# Mutating a nanobody against a SnoaL-like protein

The target is a SnoaL-like domain-containing protein from Bacteroidota.

Target sequence: MTTQQAIMTTQEVAARFNELAQQEKWFQIQEELFAGNVKSIDPVNSPYMGYAEGKEAVRQKGEEFVSRITDLHRAYTSEPIVTGNHFAVTRELEITVQPHGRIQMNEIMLYEVKDGQIISEQFFY

Starting nanobody, numbered sequentially along the chain: QLQLVESGGGLVQAGGSMRLSCAASRNISDLLLGWHRQAPGKQRELVAKIYSRYPDYADSVKGRFTISRDNTKNTVYLQMNSLKVEDTAVYYCAALDLEDIRKYWGQGTQVTVSS

In silico complex, binder last:
Amino acid sequence: MTTQQAIMTTQEVAARFNELAQQEKWFQIQEELFAGNVKSIDPVNSPYMGYAEGKEAVRQKGEEFVSRITDLHRAYTSEPIVTGNHFAVTRELEITVQPHGRIQMNEIMLYEVKDGQIISEQFFY
Amino acid sequence: QLQLVESGGGLVQAGGSMRLSCAASRNISDLLLGWHRQAPGKQRELVAKIYSRYPDYADSVKGRFTISRDNTKNTVYLQMNSLKVEDTAVYYCAALDLEDIRKYWGQGTQVTVSS
């Protein structure tokens, strides 16, 4: 598709997400695909990250977490499963991160799409 | 595929200042950058790191050392003030590229602090 004005379907958003995620381009995903009012939802008692709302706050949440990483050992993200206005992936991440040390995070990442943009990301771990 | 070259080391008297530079062979804006040091007979230790605008420091250098970067010059800096003899070490520039899951090291530059 060559038109810049077309609203992407959920399947097209998931495909672009996957293209970027397989290259570990997580902030580019946010820049291209997140709605301005996006919500980023971690588990209630997460020791790692909390809730953020709005594209700028969600970016800062991610940057703050990355800033504590001292080593990256392994990363894997599945291809998405898409249905209705949602898609999901699994992610496996092994990092050394302050103050927790070497950890392995295995999570489901659930995305909701509206009007060709991601309006929420929710993490389960 | 990333080369890091340190410069700026040398001999300095205790209480003095020195600035280390690390030139990268490509754009550094998305890299997690850091300085490590290794004193004789000791293990390499993290001194400072920076990602985006978020610096962080080892307790032993807080208030004395400042990490910064110039993305237009692909260069990361370590400003070292109030130097102590125990800061004597080889200082290494490091970069973590989260997109290719690799950590890169420079060759190191000697810093010697004399009393």
């Amino acid at each position: 598709m060559t038109t810049q004005q077309a609203i992407m379907t959920t399947q097209e958003v998931a495909a672009r997400f996957n293209e970027l995620a397989q290259q570990e381009k997580w902030f580019q995903i946010q820049e291209e695909l997140f709605a301005g009012n996006v919500k980023s939802i971690d588990p209630v008692n997460s020791p790692y990250m909390g809730y953020a709302e709005g594209k700028e706050a969600v970016r800062q949440k991610g940057e703050e977490f990355v800033s504590r990483i001292t080593d990256l050992h392994r990363a894997y993200t599945s291809e998405p499963i898409v249905t209705g206005n949602h898609f999901a992936v699994t992610r496996e991440l092994e990092i050394t991160v302050q103050p927790h040390g070497r950890i392995q995070m295995n999570e489901i990442m659930l995305y909701e799409v509206k009007d060709g943009q991601i309006i929420s990301e929710q993490f389960f771990y | 595929q990333l080369q890091l070259v340190e410069s700026g080391g040398g001999l300095v008297q205790a209480g003095g200042s020195m600035r280390l530079s690390c030139a990268a062979s490509r754009n550094i804006s998305d890299l997690l950058l850091g300085w490590h040091r290794q004193a004789p007979g000791k293990q390499r230790e993290l001194v400072a790191k920076i990602y985006s605008r978020y610096p962080d420091y080892a307790d032993s250098v807080k208030g004395r050392f400042t990490i910064s970067r110039d993305n237009t010059k692909n260069t990361v800096y370590l400003q070292m003030n109030s130097l102590k003899v125990e800061d004597t070490a080889v200082y290494y520039c490091a970069a973590l590229d989260l997109e290719d899951i690799r950590k890169y090291w420079g060759q190191g530059t000697q810093v010697t602090v004399s009393s």

Every structure and binding effect here is computed rather than measured.

## Round 1: p.Tyr51Gly/p.Glu99Gln

Binder Tyr51, in CDR2, lies against target Phe27, Glu63, Val66 and Ser67. Binder Glu99, in CDR3, touches target Lys25. The binder bearing both mutations is predicted to engage far less tightly than the starting design. No reliable pose emerges, plausibly because glycine leaves that helical patch uncovered.

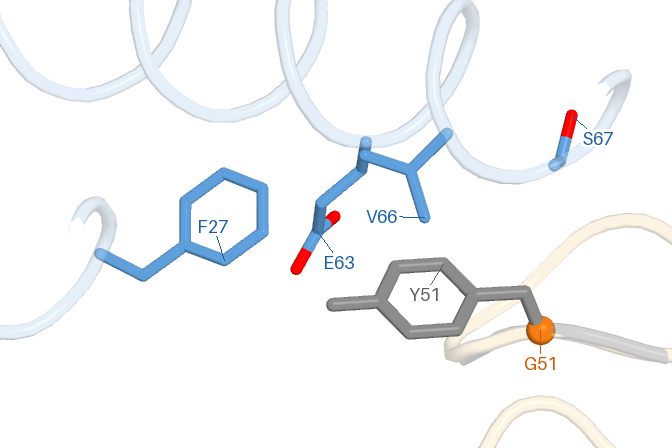
p.Tyr51Gly on the earlier pose, old side chain gray and new orange, with target Phe27, Glu63 and Val66 blue. These views use one predicted model apiece and draw its polar contacts as dashes; the text goes by what most predictions agree on, which may be fewer bonds.

## Round 2: p.Leu32Ile/p.Asp56Ser

CDR1's Leu32 contacts target Val66 and Ile69, while CDR2's Asp56 grazes target Gln98. The computed effect is an improvement, so we keep both mutations. Their partners stay the same, leaving the cause unclear. Elsewhere, binder Glu99 gains a salt bridge to target Lys25, and binder Ile101 leaves target Ala75.

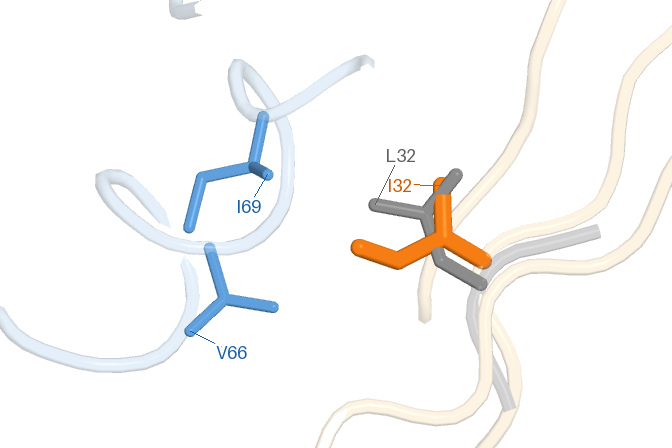
p.Leu32Ile beside target Val66 and Ile69.

## Round 3: p.Lys49Tyr/p.Glu99Lys/p.Lys103Thr

CDR2's Lys49 hydrogen-bonds to target Gln98 and the Ser67 backbone. CDR3's Glu99 and Lys103 pair with target Lys25 and Asp71. These mutations may render the binder far less potent in prediction than the best design so far. Its placement becomes uncertain, perhaps because both charge pairs are removed.

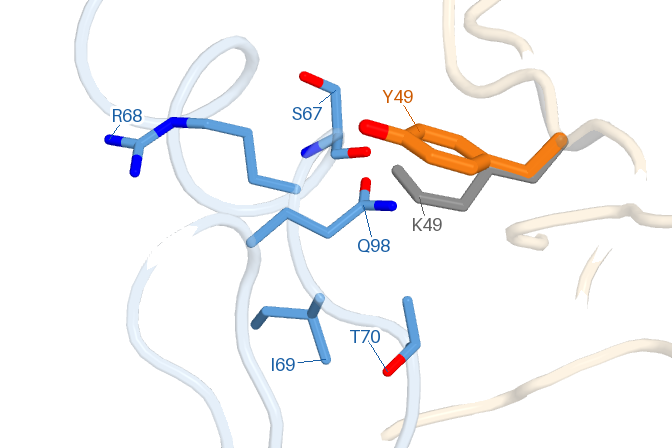
p.Lys49Tyr on the earlier pose, with target Ser67, Thr70 and Gln98.

## Round 4: p.Ile32Leu/p.Tyr51Phe/p.Lys103Gln

Binder Ile32 and Tyr51 share target Val66, while binder Lys103 holds target Asp71 and the Thr70 backbone. Predicted affinity trails that of the best design so far. Phenylalanine adds target Phe27, but glutamine loses both of lysine's bonds, which may outweigh that gain.

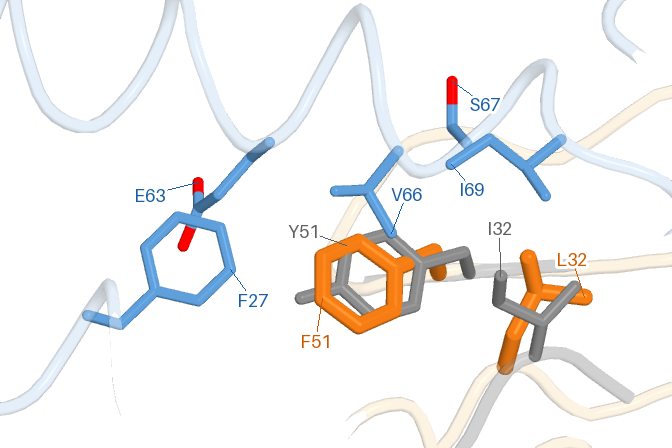
p.Ile32Leu/p.Tyr51Phe with target Phe27, Val66 and Ile69.

## Round 5: p.Tyr54Arg/p.Leu96His

CDR2's Tyr54 covers target Glu63, Glu64 and Ser67, and CDR3's Leu96 meets target Asp71. The pair is predicted to be strongly detrimental to binding. No convincing complex forms; the more polar replacements may pack poorly.

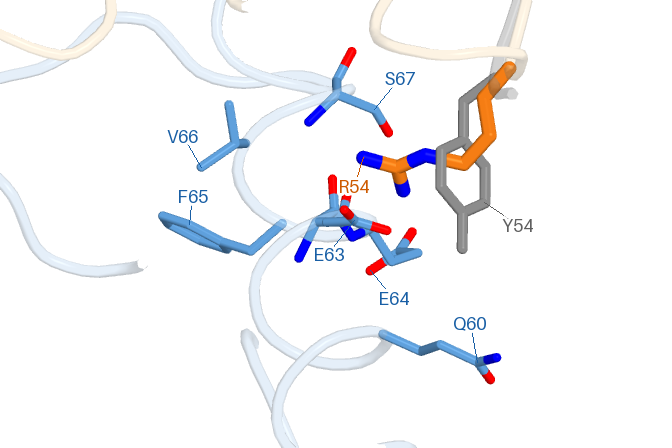
p.Tyr54Arg on the earlier pose, with target Glu63, Glu64 and Ser67.

## Round 6: p.Lys49Ser/p.Tyr51His

Binder Lys49 reaches target Arg68, Thr70 and Gln98, and binder Tyr51 covers target Val66. According to the prediction, these mutations make the binder far worse at holding the target. The pose shifts and those contacts vanish. New hydrogen bonds, from serine to target Ser67 and histidine to target Glu63, apparently cannot replace the packing.

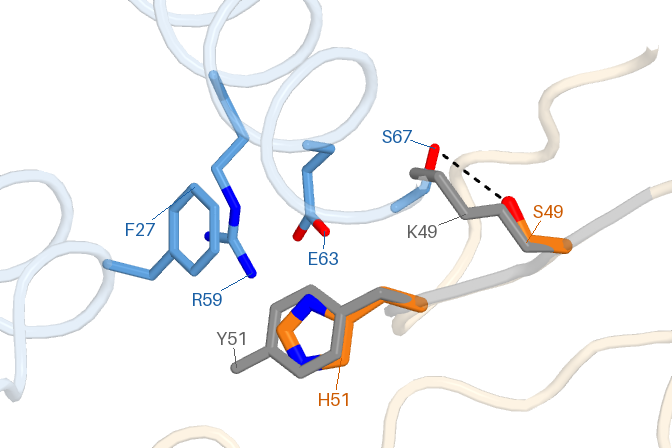
p.Lys49Ser/p.Tyr51His with target Glu63 and Ser67, the old binder overlaid on the new pose.

## Round 7: p.Ser52Asp/p.Ser56Tyr/p.Glu99Ile

CDR2's Ser52 and Ser56 graze target Glu63 and Gln98, while binder Glu99 pairs with target Lys25. This variant is modelled to engage far less tightly than the best design so far. It finds no dependable pose, possibly because aspartate repels target Glu63.

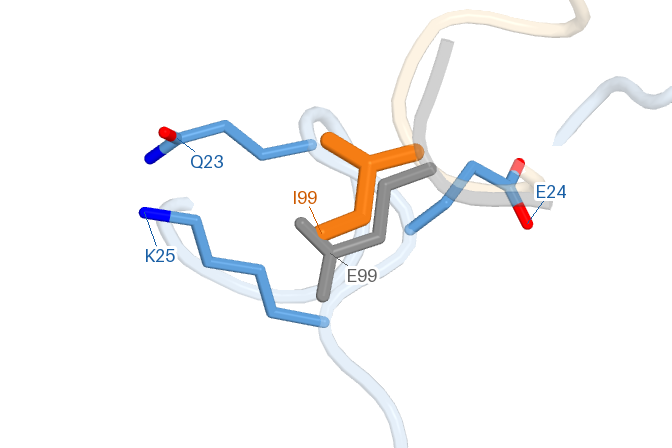
p.Glu99Ile near target Gln23, Glu24 and Lys25.

## Round 8: p.Tyr51Phe/p.Arg53Lys/p.Ser56Asp

Binder Tyr51 rests on target Glu63, Val66 and Ser67; binder Arg53 and Ser56 skim target Gln60 and Gln98. The computed effect on binding is a reduction. Phenylalanine adds target Phe27, and binder Ser52 hydrogen-bonds to target Glu63, so the contacts do not explain the decline.

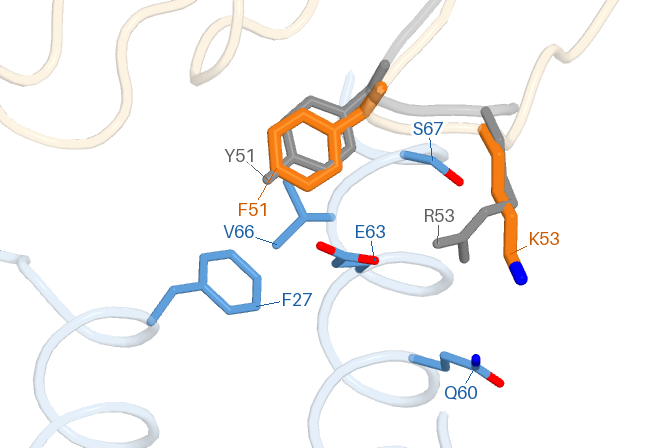
p.Tyr51Phe/p.Arg53Lys with target Phe27, Gln60 and Glu63.

## Round 9: p.Ile32Leu/p.Tyr51Phe/p.Tyr54Glu

Binder Ile32 and Tyr51 meet target Val66, and binder Tyr54 lies across target Glu63 and Glu64. The modelling suggests a far less potent binder. No pose is trustworthy; placing glutamate beside two target glutamates probably brings repulsion.

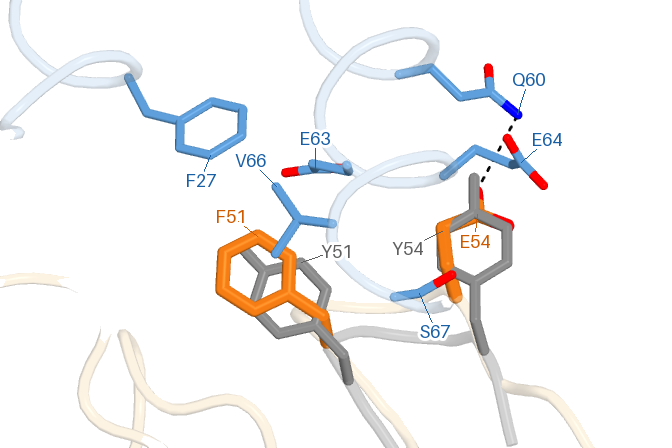
p.Tyr51Phe/p.Tyr54Glu with target Phe27, Glu63 and Glu64.

## Round 10: p.Tyr51Phe/p.Arg53Lys/p.Ile101Lys

Binder Tyr51 covers target Val66, binder Arg53 skims target Gln60, and CDR3's Ile101 touches target Leu72. Predicted affinity far exceeds that of the best design so far, and we carry all three mutations forward.

Binder Phe51 adds target Phe27, binder Lys53 settles against target Gln60, and binder Ser52 bonds to target Glu63. Binder Lys101 keeps target Leu72 while reaching target Glu24, plausibly suiting a long hydrocarbon stem with a positive tip. Round 8 shares the first two mutations, so the difference points to gaining Lys101, avoiding Asp56, or both.

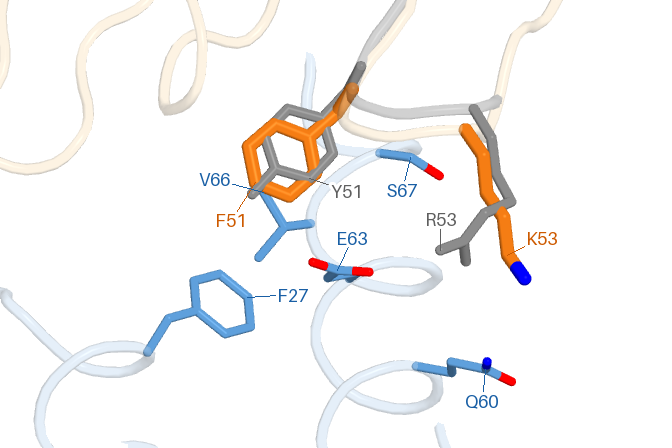
p.Tyr51Phe/p.Arg53Lys with target Phe27, Gln60 and Val66.

## Round 11: p.Ser52Tyr/p.Tyr54Arg/p.Glu99Tyr

Binder Ser52 and Tyr54 contact target Glu63, and binder Glu99 pairs with target Lys25. The combination is expected to be detrimental to binding. Arginine bonds to target Gln60 and Glu63, but serine's hydrogen bond and glutamate's salt bridge disappear, and binder Leu98 leaves target Val66. Those losses may dominate.

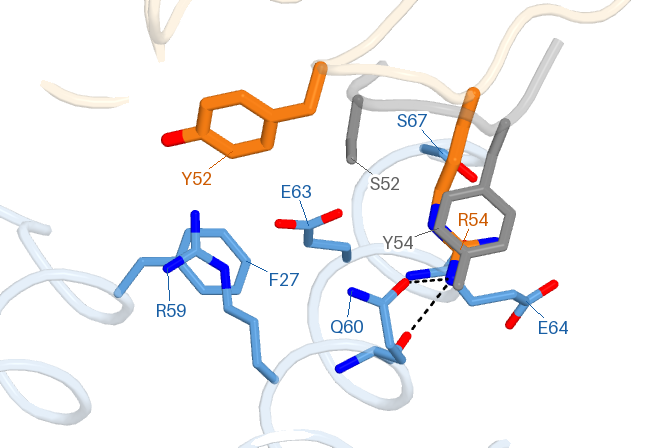
p.Ser52Tyr/p.Tyr54Arg with target Phe27, Gln60 and Glu63.

## Round 12: p.Phe51Leu/p.Ser56Thr/p.Leu98Arg

Binder Phe51 and Leu98 together cover target Phe27, Val66 and Leu72; binder Ser56 grazes target Gln98. According to the prediction, this variant holds the target far less well. Its pose is unresolved. Removing a ring and adding charge probably suits this hydrophobic surface poorly.

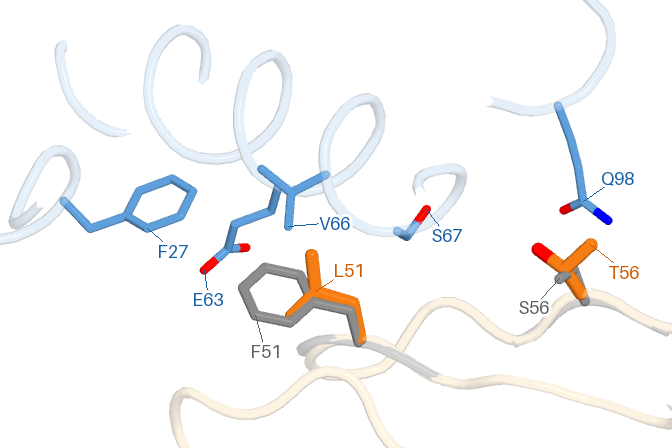
p.Phe51Leu/p.Ser56Thr on the earlier pose, with target Phe27, Val66 and Gln98.

## Round 13: p.Ser56Thr/p.Glu99Lys

Binder Ser56 sits near target Gln98, and binder Glu99 attracts target Lys25. The mutated binder is predicted to engage far less tightly. Threonine makes only glancing contacts, while lysine touches target Glu24. The salt bridge is gone, and repulsion from target Lys25 may contribute.

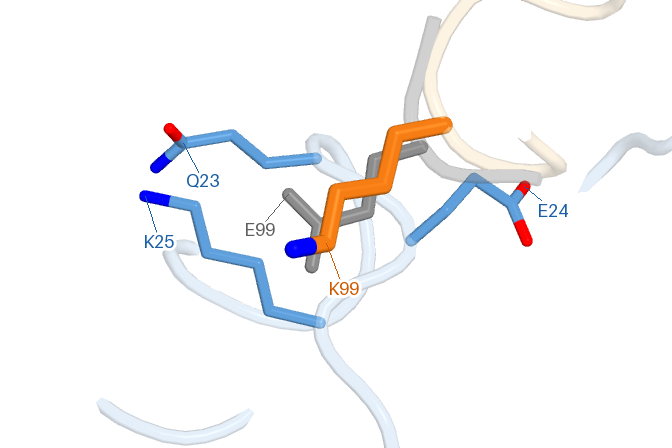
p.Glu99Lys near target Glu24 and Lys25.

## Round 14: p.Phe51His/p.Ser52Phe/p.Leu96Val

Binder Phe51 and Ser52 share target Glu63, and binder Leu96 touches target Asp71. The computed effect on binding is a large reduction. Without a credible pose, we can only suspect that a polar ring and altered side-chain sizes spoil the fit.

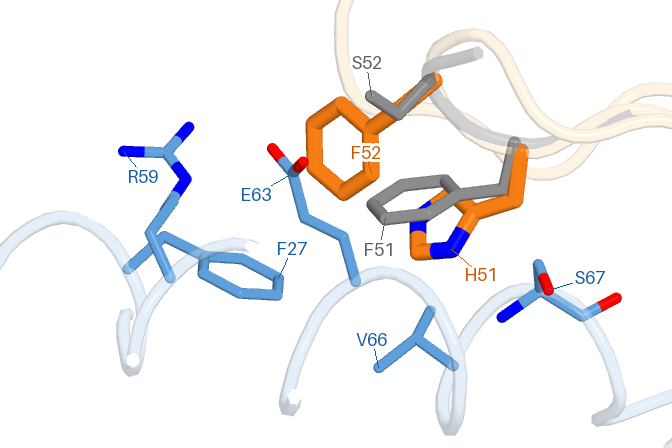
p.Phe51His/p.Ser52Phe on the earlier pose, with target Phe27 and Glu63.

## Round 15: p.Phe51Thr/p.Tyr54Phe/p.Lys103Gly

Binder Phe51 and Tyr54 cover the helix around target Ser67, while binder Lys103 holds target Thr70 and Asp71. The prediction suggests these mutations render the binder far less potent. The pose shifts, threonine loses target Phe27 and Val66, and glycine holds nothing steadily. Two anchors seem to go at once.

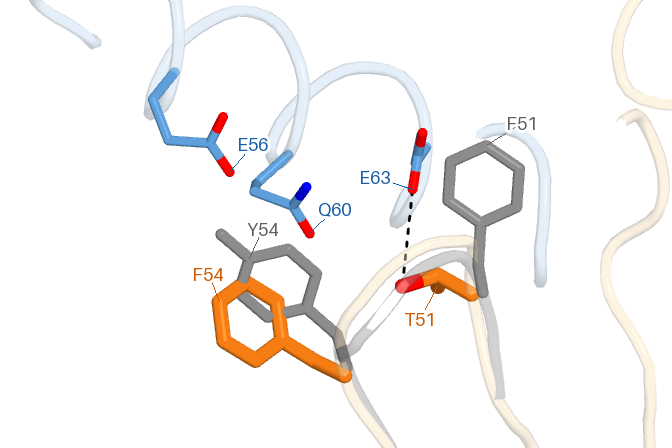
p.Phe51Thr/p.Tyr54Phe with target Gln60 and Glu63, the old binder overlaid on the new pose.

## Round 16: p.Ser29Ile/p.Glu99Gln/p.Asp100Glu

CDR1's Ser29 and CDR3's Asp100 have no lasting target contacts; binder Glu99 pairs with target Lys25. Predicted affinity roughly equals that of the best design so far, which stays in place. Of the replacements, only glutamine makes steady contact, with target Glu24. The salt bridge therefore seems dispensable.

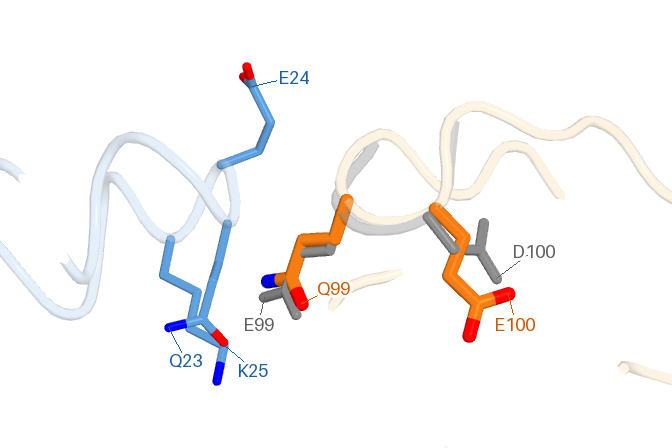
p.Glu99Gln/p.Asp100Glu near target Glu24 and Lys25.

## Round 17: p.Ser52Lys/p.Lys53Asn/p.Leu98Val

Binder Ser52 and Lys53 contact target Glu63 and Gln60, and binder Leu98 spans target Val66 and Leu72. This set is expected to be detrimental to binding. Lysine approaches the similarly charged target Arg59, asparagine loses contact, and valine scarcely reaches the surface. Any of these could contribute.

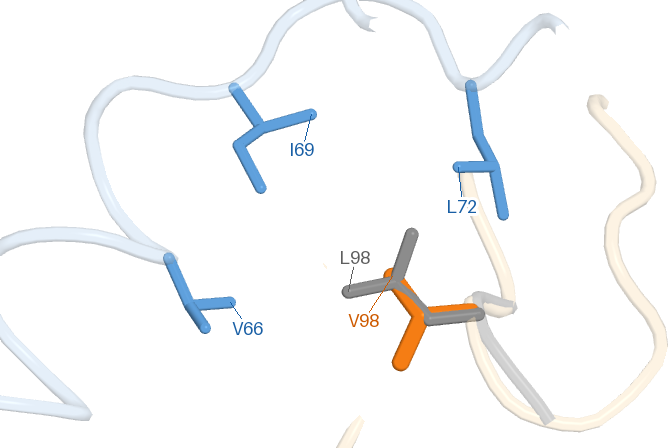
p.Leu98Val with target Val66, Ile69 and Leu72.

## Round 18: p.Phe51Tyr/p.Leu98Asp/p.Glu99Tyr

Binder Phe51 and Leu98 share target Val66, and binder Glu99 meets target Lys25. According to the prediction, the binder becomes far worse at holding the target. No clear pose results; burying aspartate against hydrophobic side chains is probably costly.

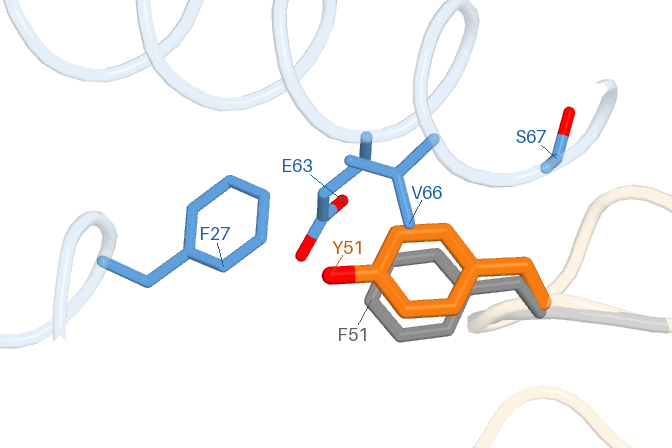
p.Phe51Tyr on the earlier pose, with target Phe27 and Val66.

## Round 19: p.Lys49Leu/p.Ser52Lys/p.Glu99Gln

Binder Lys49 bonds to target Ser67 and Gln98, binder Ser52 to target Glu63, and binder Glu99 to target Lys25. This variant is predicted to engage more tightly than the best design so far, so we keep it.

All those bonds go, but leucine retains packing against target Arg68 and Thr70. The binder's framework Leu46 now meets target Thr70 and Gln98, and binder Leu96 adds target Ile69. Broader packing may explain the gain, though no mutation is tested alone.

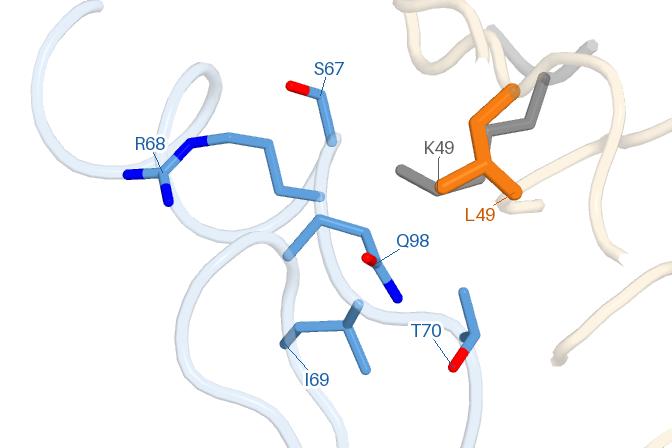
p.Lys49Leu with target Arg68, Thr70 and Gln98.

## What the predictions favor

The round 19 design is the overall best, predicted to bind far better than the start: QLQLVESGGGLVQAGGSMRLSCAASRNISDLILGWHRQAPGKQRELVALIFKKYPSYADSVKGRFTISRDNTKNTVYLQMNSLKVEDTAVYYCAALDLQDKRKYWGQGTQVTVSS

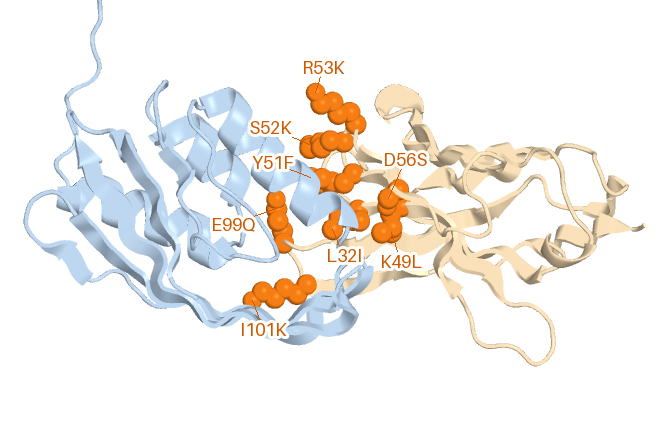
The final complex, target pale blue and binder pale orange, with side chains changed from the start as orange spheres.

The predictions favor hydrophobic cover for target Phe27, Val66, Ile69 and Leu72, supplied by binder Ile32, Phe51, Leu96 and Leu98. Binder Leu46 and Leu49 extend it over target Thr70, and binder Tyr54 lays a ring along the acidic helix. Two binder lysines supply salt bridges: Lys101 to target Glu24, and Lys103 to target Asp71. Binder position 99 accepts glutamate or glutamine.

Because mutations come in groups, the warnings are tentative. In the binder, the predictions disfavor small, aliphatic or histidine side chains at 51, acids at 52 or 54, charged or shorter residues at 98, lysine at 99, and giving up Lys103.